Design review: a minibinder against an LHH domain-containing protein

The binder covers a surface built largely from loops and strands, where hydrophobic side chains sit alongside a group of arginines. The target is an LHH domain-containing protein from Pseudomonadota, and the sequence may be one domain of it. No binder here has been made or tested; all structures and binding effects are predictions.

Target sequence: MSGIDGFQKHHIIPQQLKNHALLKEAGMNIHSIKNVIYLPRSADAHPTRTIHRGSHPKYTNSIEKKMDNLLKIGQNNNWTQTEYKDALRELIRSERANLRSGKTILNKNSIRTKGC

Starting binder sequence: NMTKEDVREKLEEVKERVKKGVKTKEEAQEVYAMVLILADLGLDLEAALDTLRFVIKKFKKNHPKKFAVEIEYMEEYEEELKERIAQ

Structure prediction before any mutation:
Amino acid sequence: MSGIDGFQKHHIIPQQLKNHALLKEAGMNIHSIKNVIYLPRSADAHPTRTIHRGSHPKYTNSIEKKMDNLLKIGQNNNWTQTEYKDALRELIRSERANLRSGKTILNKNSIRTKGC
Amino acid sequence: NMTKEDVREKLEEVKERVKKGVKTKEEAQEVYAMVLILADLGLDLEAALDTLRFVIKKFKKNHPKKFAVEIEYMEEYEEELKERIAQ
Repeated sequence: MSGIDGFQKHHIIPQQLKNHALLKEAGMNIHSIKNVIYLPRSADAHPTRTIHRGSHPKYTNSIEKKMDNLLKIGQNNNWTQTEYKDALRELIRSERANLRSGKTILNKNSIRTKGC
Repeated sequence: NMTKEDVREKLEEVKERVKKGVKTKEEAQEVYAMVLILADLGLDLEAALDTLRFVIKKFKKNHPKKFAVEIEYMEEYEEELKERIAQ
């Protein structure tokens, strides 16, 4: 079985961040279905979802900053693994919603120019 | 441009794929992803919900332990679709 034509498998927490301490504290598998979304490679493939075309370093940096913040909060509040996991789940859920609606722009090559 | 009828046709293709058998977690995730991609078009949420329920039923029958995580995730989205339809 192959992927989905016209769509790119996207890790919401990018694989570049697989060694981030927040993932370790949460005990999360970065390849979980909860961390995966399929995004269109072009506007023709889907009208509303965020387009995935090329690398997304600004997105990755944004996710890393949010993960750094959650880690800091958890350390300051002596979070359990469950509390870390819950916080990470909420980050992923929020980012998934933004990717599904097109609110997040992954890079400048992925902007929908026909919108409005 | 996809029509409501195009969405229904693609959803039937998903059902047929599931009827033929889904064996791996990767296949299960692709099936789920296709339903949600089609649902996010907004053209026929009721058909998408019906198809999602069909997939959940088949996964529970054929792979209740292997696809437990996928089933749980699909049930979360089933509730989202119900809410969107009720609006």

The 87-residue binder meets the target with helices 2 and 4. Helix 2 lies across target Ile4, Phe7, Ile33 and Tyr38 and reaches the loop carrying His46 and Arg49. Helix 4 runs past target Ile33, Lys34, Arg96 and Arg100. Each candidate is built on the running best, initially this design, and compared with it.

With p.Glu76Phe in helix 4, the binder is predicted to track the running best closely. The glutamate only brushes target Arg89 and Arg93, and the phenylalanine finds no lasting partner, so little seems to be lost or gained. Glu76 stays.

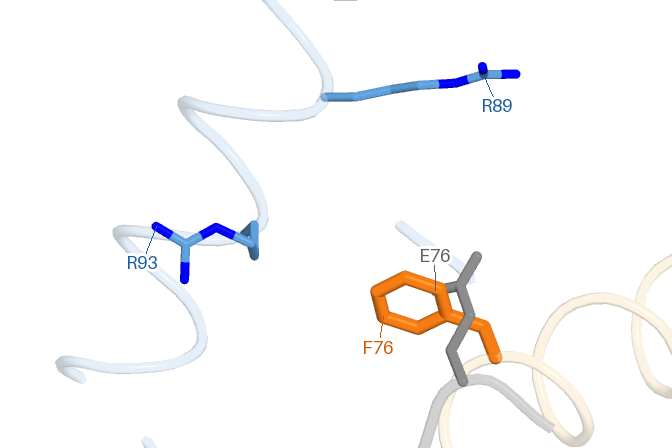
The p.Glu76Phe mutation near target Arg89 and Arg93, with the old side chain gray, the new one orange and target residues blue. Dashes in these pictures mark polar contacts in a single prediction; the text counts only contacts that most of the models share.

Summary for p.Ile37Asp in helix 2: a large predicted setback. Binder Ile37 rests against target Ile4 and Phe7, while its backbone hydrogen-bonds to target His46. The aspartate variant cannot be placed reliably on the target, plausibly because a charged group is costly to bury against these hydrophobic side chains.

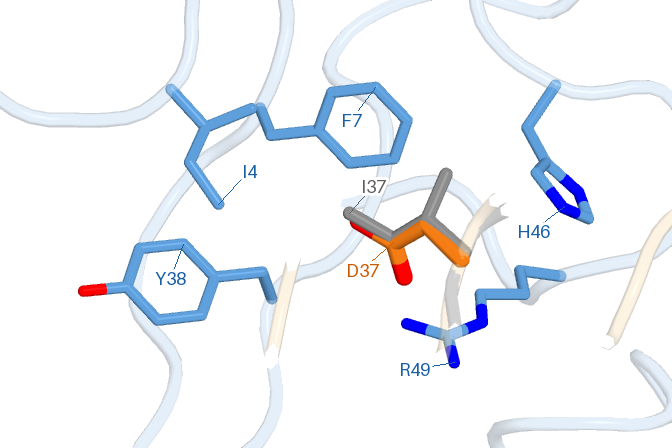
The p.Ile37Asp variant laid onto the earlier pose, with target Ile4, Phe7 and His46.

For p.Tyr73Phe in helix 4, the call on predicted binding is favorable. Both rings lie against target Ile33, Lys34 and Arg96, and removing the hydroxyl gives up a hydrogen bond to Arg96. That bond may not repay the cost of taking the hydroxyl out of water. This candidate becomes the running best.

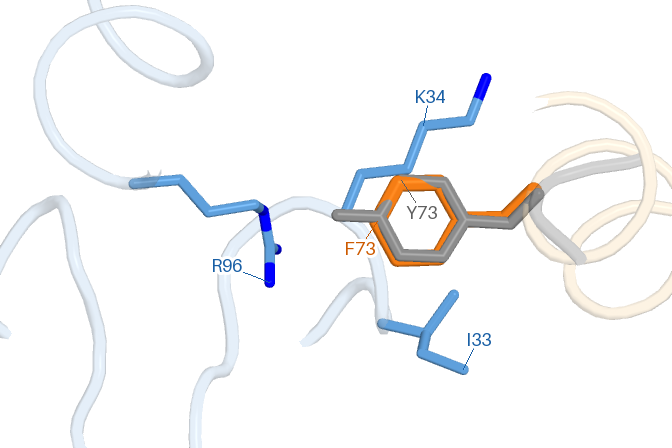
The p.Tyr73Phe mutation among target Ile33, Lys34 and Arg96.

As long as p.Phe73Glu + p.Glu80Asp is included, the binder is expected to fall far below the running best. Glu73 touches target Lys34 and hydrogen-bonds to Ser32, but loses the ring's contacts with Ile33 and Arg96. The salt bridge from binder position 80 moves from target Arg100 to Arg93. The whole pose shifts, and although new contacts form, binder Glu30 leaves target Gly3 and binder Ala33 leaves target Tyr38. This pair cannot show how much each mutation costs.

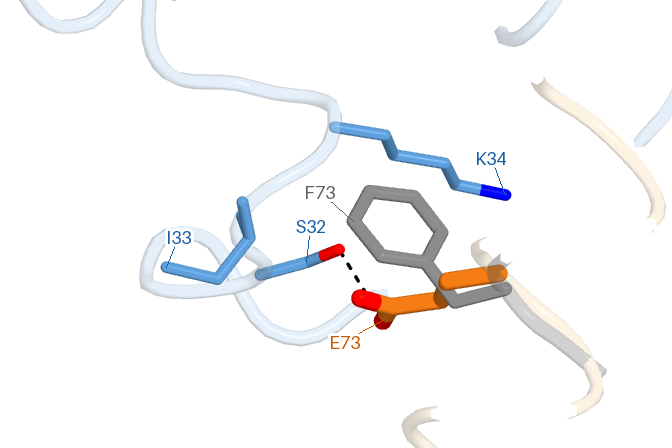
The p.Phe73Glu mutation by target Ser32, Ile33 and Lys34, with the old binder laid onto the new pose.

Summary for p.Glu30Asp in helix 2: a predicted setback. Glu30 sits against target Ser2 and Gly3 and hydrogen-bonds to the Gly3 backbone. Aspartate keeps that bond and adds another to target Tyr38, but loses the packing. The longer side chain's fit seems to be worth more than the added bond.

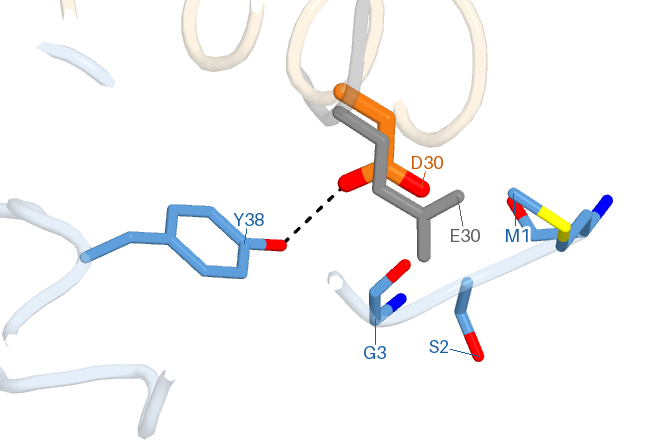
The p.Glu30Asp mutation beside target Ser2, Gly3 and Tyr38.

The computed verdict on p.Ala33Ile in helix 2 is strongly unfavorable. Alanine puts its methyl group against target Tyr38, whereas the isoleucine variant has no dependable binding mode. The likely cause is too little room for a large branched side chain.

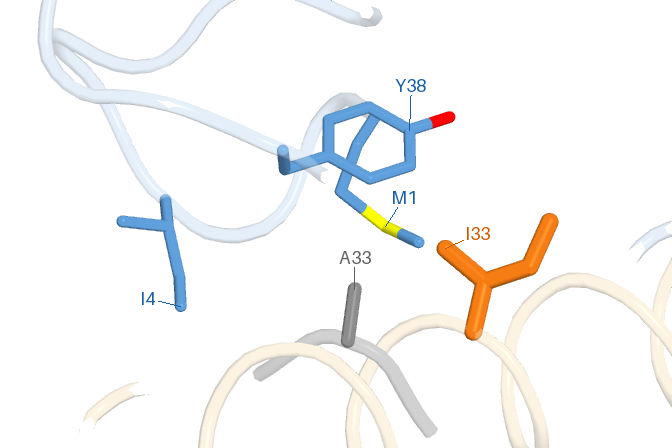
The p.Ala33Ile mutation near target Met1, Ile4 and Tyr38.

With p.Ile37Leu, the binder is predicted to underperform the running best by a wide margin. Where isoleucine fits against target Ile4 and Phe7, leucine leaves the binder's placement uncertain. The two have the same size and similar hydrophobicity, which suggests that this site is sensitive to where the side chain branches.

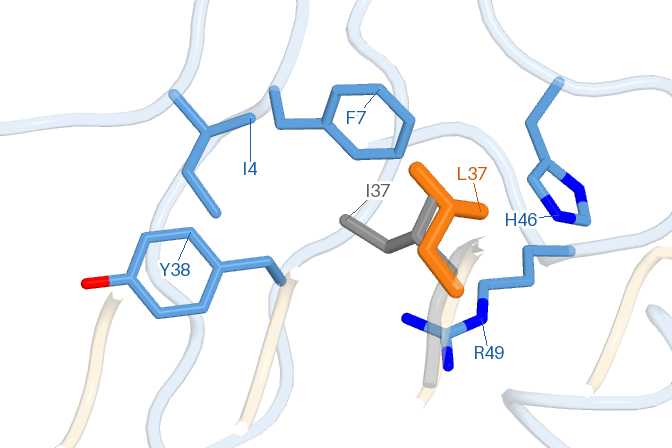
The p.Ile37Leu variant laid onto the earlier pose, with target Ile4, Phe7 and His46.

Summary for p.Glu70Asp in helix 4: a neutral change in predicted binding. Either acid leans on target Ile33, so the extra length of glutamate appears unnecessary for this contact. The running best keeps Glu70.

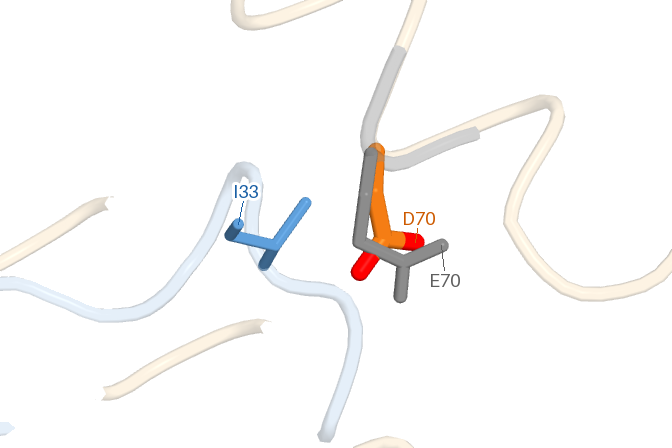
The p.Glu70Asp mutation next to target Ile33.

When p.Val69Tyr in helix 4 is evaluated, the predicted effect is unfavorable. Valine grazes target Ser32 and Ile33, and the much larger tyrosine grazes only Ile33. The ring adds no useful packing, though these faint contacts do not explain the decline.

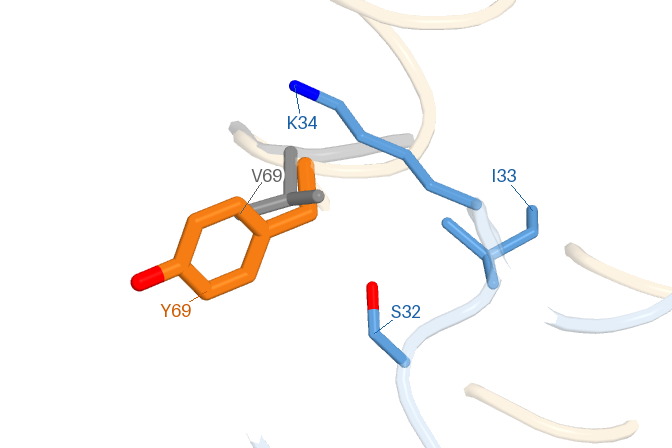
The p.Val69Tyr mutation beside target Ser32, Ile33 and Lys34.

A binder carrying p.Glu70Tyr + p.Phe73Tyr is expected to trail the running best badly. Tyr70 touches target Ile33, as the glutamate does, while Tyr73 keeps target Lys34 but loses Ile33 and Arg96. The return to Tyr73 undoes an earlier gain. Since Tyr73 does reach those residues in the starting design, the added ring at position 70 may also be displacing it.

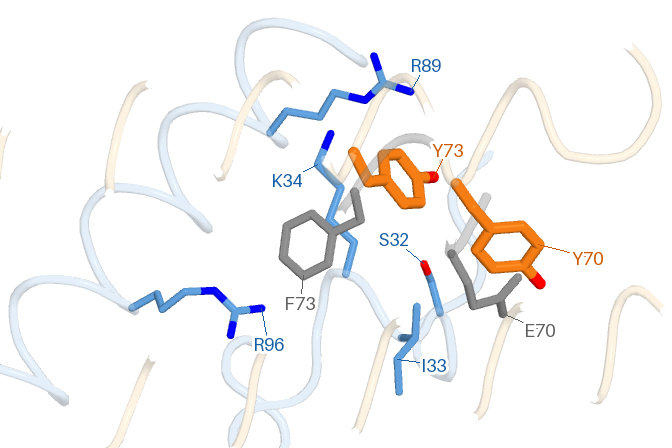
The p.Glu70Tyr + p.Phe73Tyr mutations with target Ile33, Lys34 and Arg96.

Summary for p.Ala33Gly + p.Val69Glu: a predicted improvement. Glu69 settles against target Ser32 and Ile33, which valine only skims, and hydrogen-bonds to Ser32. Gly33 gives up alanine's packing and lies just within reach of target Ile4 and Tyr38. Elsewhere, binder Gln29 gains a hydrogen bond to the target His31 backbone, and binder Tyr77 loses its bond to target Arg100. A polar partner for the serine could help, as could extra room at binder position 33, but neither mutation is tried alone. Both pass into the running best.

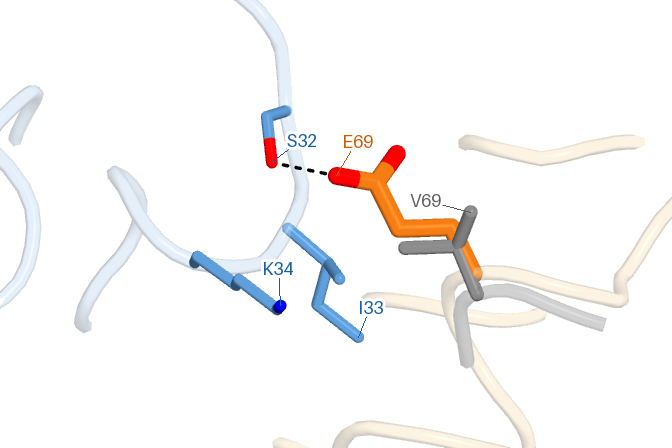
The p.Val69Glu mutation beside target Ser32, Ile33 and Lys34.

For p.Ile37Thr, the call on modelled binding is strongly unfavorable. No convincing pose replaces the one in which isoleucine meets target Ile4 and Phe7. Threonine branches at the same carbon but is smaller and polar, so the site appears to need isoleucine's shape and hydrophobic bulk together.

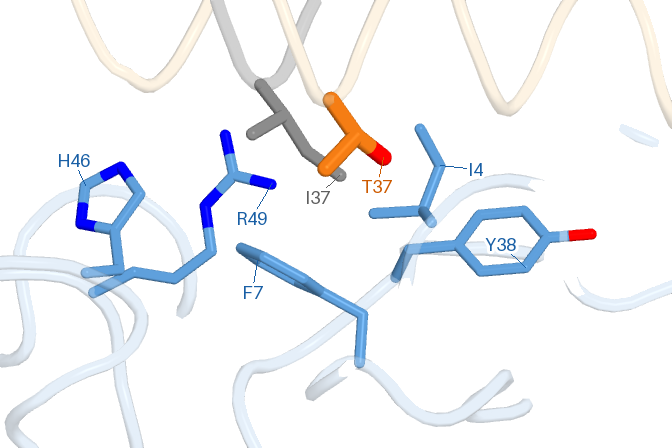
The p.Ile37Thr variant laid onto the earlier pose, with target Ile4, Phe7 and His46.

As long as p.Phe73Ser is included, the binder is predicted to underperform the running best. Serine hydrogen-bonds to target Lys34 in place of the ring's packing across Ile33, Lys34 and Arg96. Binder Gln29 loses its hydrogen bonds to target Lys9 and His31, and the salt bridge to target Lys34 passes from binder Glu72 to Glu76. A small polar group seems a poor substitute for a broad nonpolar face.

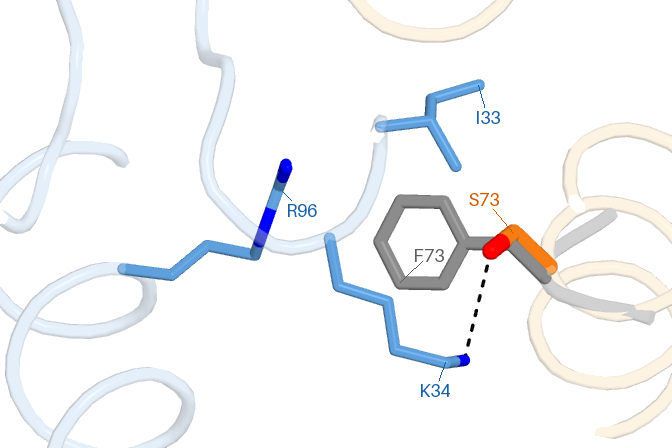
The p.Phe73Ser mutation among target Ile33, Lys34 and Arg96.

Summary for p.Leu36Glu in helix 2: an improvement in predicted binding. Leucine scarcely meets target Arg49, Arg96 and Arg100, whereas glutamate forms salt bridges with each and lies against Arg49 and Arg100. Placing a negative charge in this positive cluster probably outweighs the loss of binder Gln29's hydrogen bond to target Lys9 and binder Glu72's salt bridge to target Lys34. The mutation joins the running best.

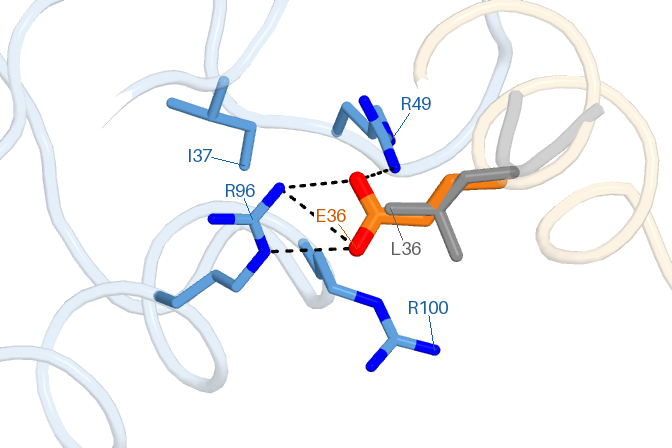
The p.Leu36Glu mutation with target Arg49, Arg96 and Arg100.

The computed effect of p.Lys20Arg in helix 1 is neutral. Neither side chain makes sustained contact with the target, and the charge is unchanged. Lys20 stays.

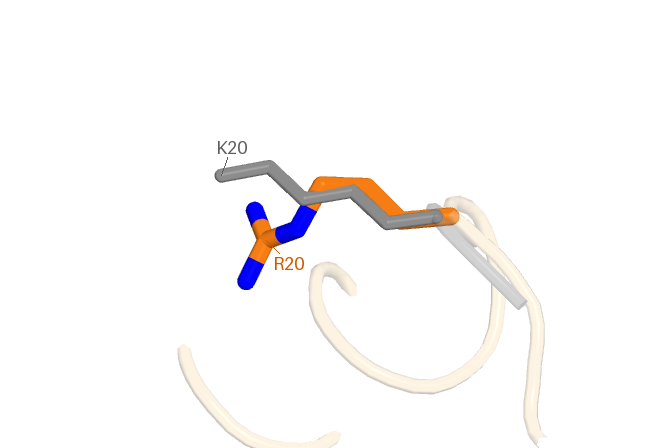
The p.Lys20Arg mutation, with no target residue close enough to draw.

With p.Phe73Glu alone, the binder is expected to fall short of the running best. Glutamate still touches target Ile33 and Lys34, and both it and binder Glu76 gain salt bridges to Lys34, but the ring's contact with target Arg96 disappears. Even beside basic residues, this position seems to benefit more from nonpolar packing than from charge pairing. Phe73 stays.

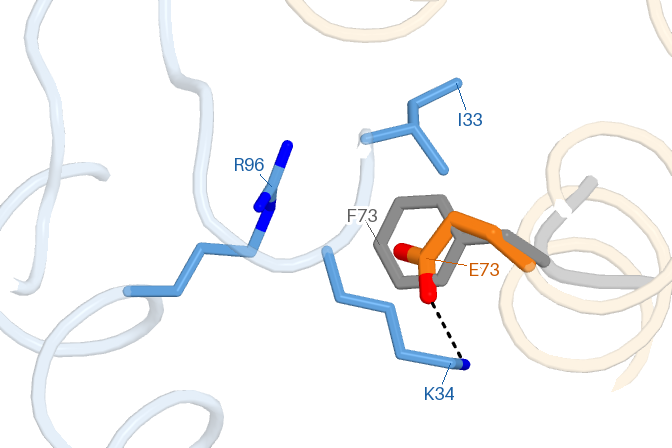
The p.Phe73Glu mutation among target Ile33, Lys34 and Arg96.

The best design overall carries p.Ala33Gly + p.Leu36Glu + p.Val69Glu + p.Tyr73Phe. It ranks far above the start in predicted binding, and its interface is modelled with confidence.

Final binder sequence: NMTKEDVREKLEEVKERVKKGVKTKEEAQEVYGMVEILADLGLDLEAALDTLRFVIKKFKKNHPKKFAEEIEFMEEYEEELKERIAQ

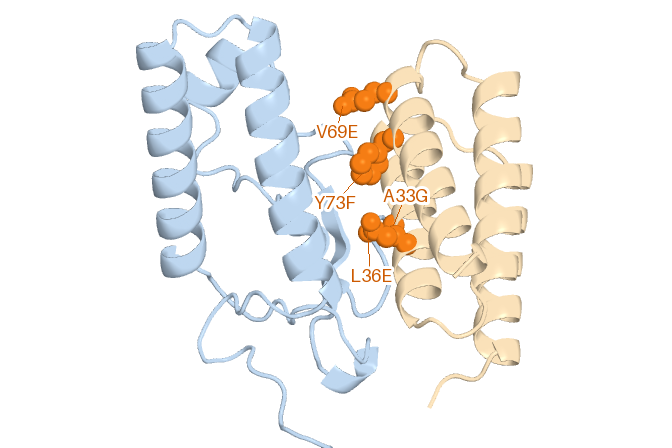
The final complex, with the target pale blue, the binder pale orange and the side chains that differ from the start as orange spheres.

The predictions favor a binder with closely fitted hydrophobic anchors. Binder position 37 wants isoleucine against target Ile4 and Phe7, flanked by binder Met34 on target Ile4 and binder Leu41 on target His46 and Pro47. Binder position 73 does best with phenylalanine, spread across target Ile33, Lys34 and Arg96.

Around these anchors, the predictions favor well-placed acids. Binder Glu36 pairs with target Arg49, Arg96 and Arg100, supported by binder Asp40 and Glu80. Binder Glu30 fits the target's Gly3 loop better than aspartate does. Binder Glu69, which hydrogen-bonds to target Ser32, is favored together with Gly33, though their separate contributions are unknown.

The changes predicted to hurt most are aspartate, leucine or threonine at binder position 37, isoleucine at 33, tyrosines at both 70 and 73, and glutamate at 73 combined with aspartate at 80. Tyrosine at 69 and polar replacements for Phe73 are also disfavored, while the single mutations tried at 20, 70 and 76 change little. At binder positions 30 and 73, the predictions favor keeping good packing over trading it for a new hydrogen bond or salt bridge.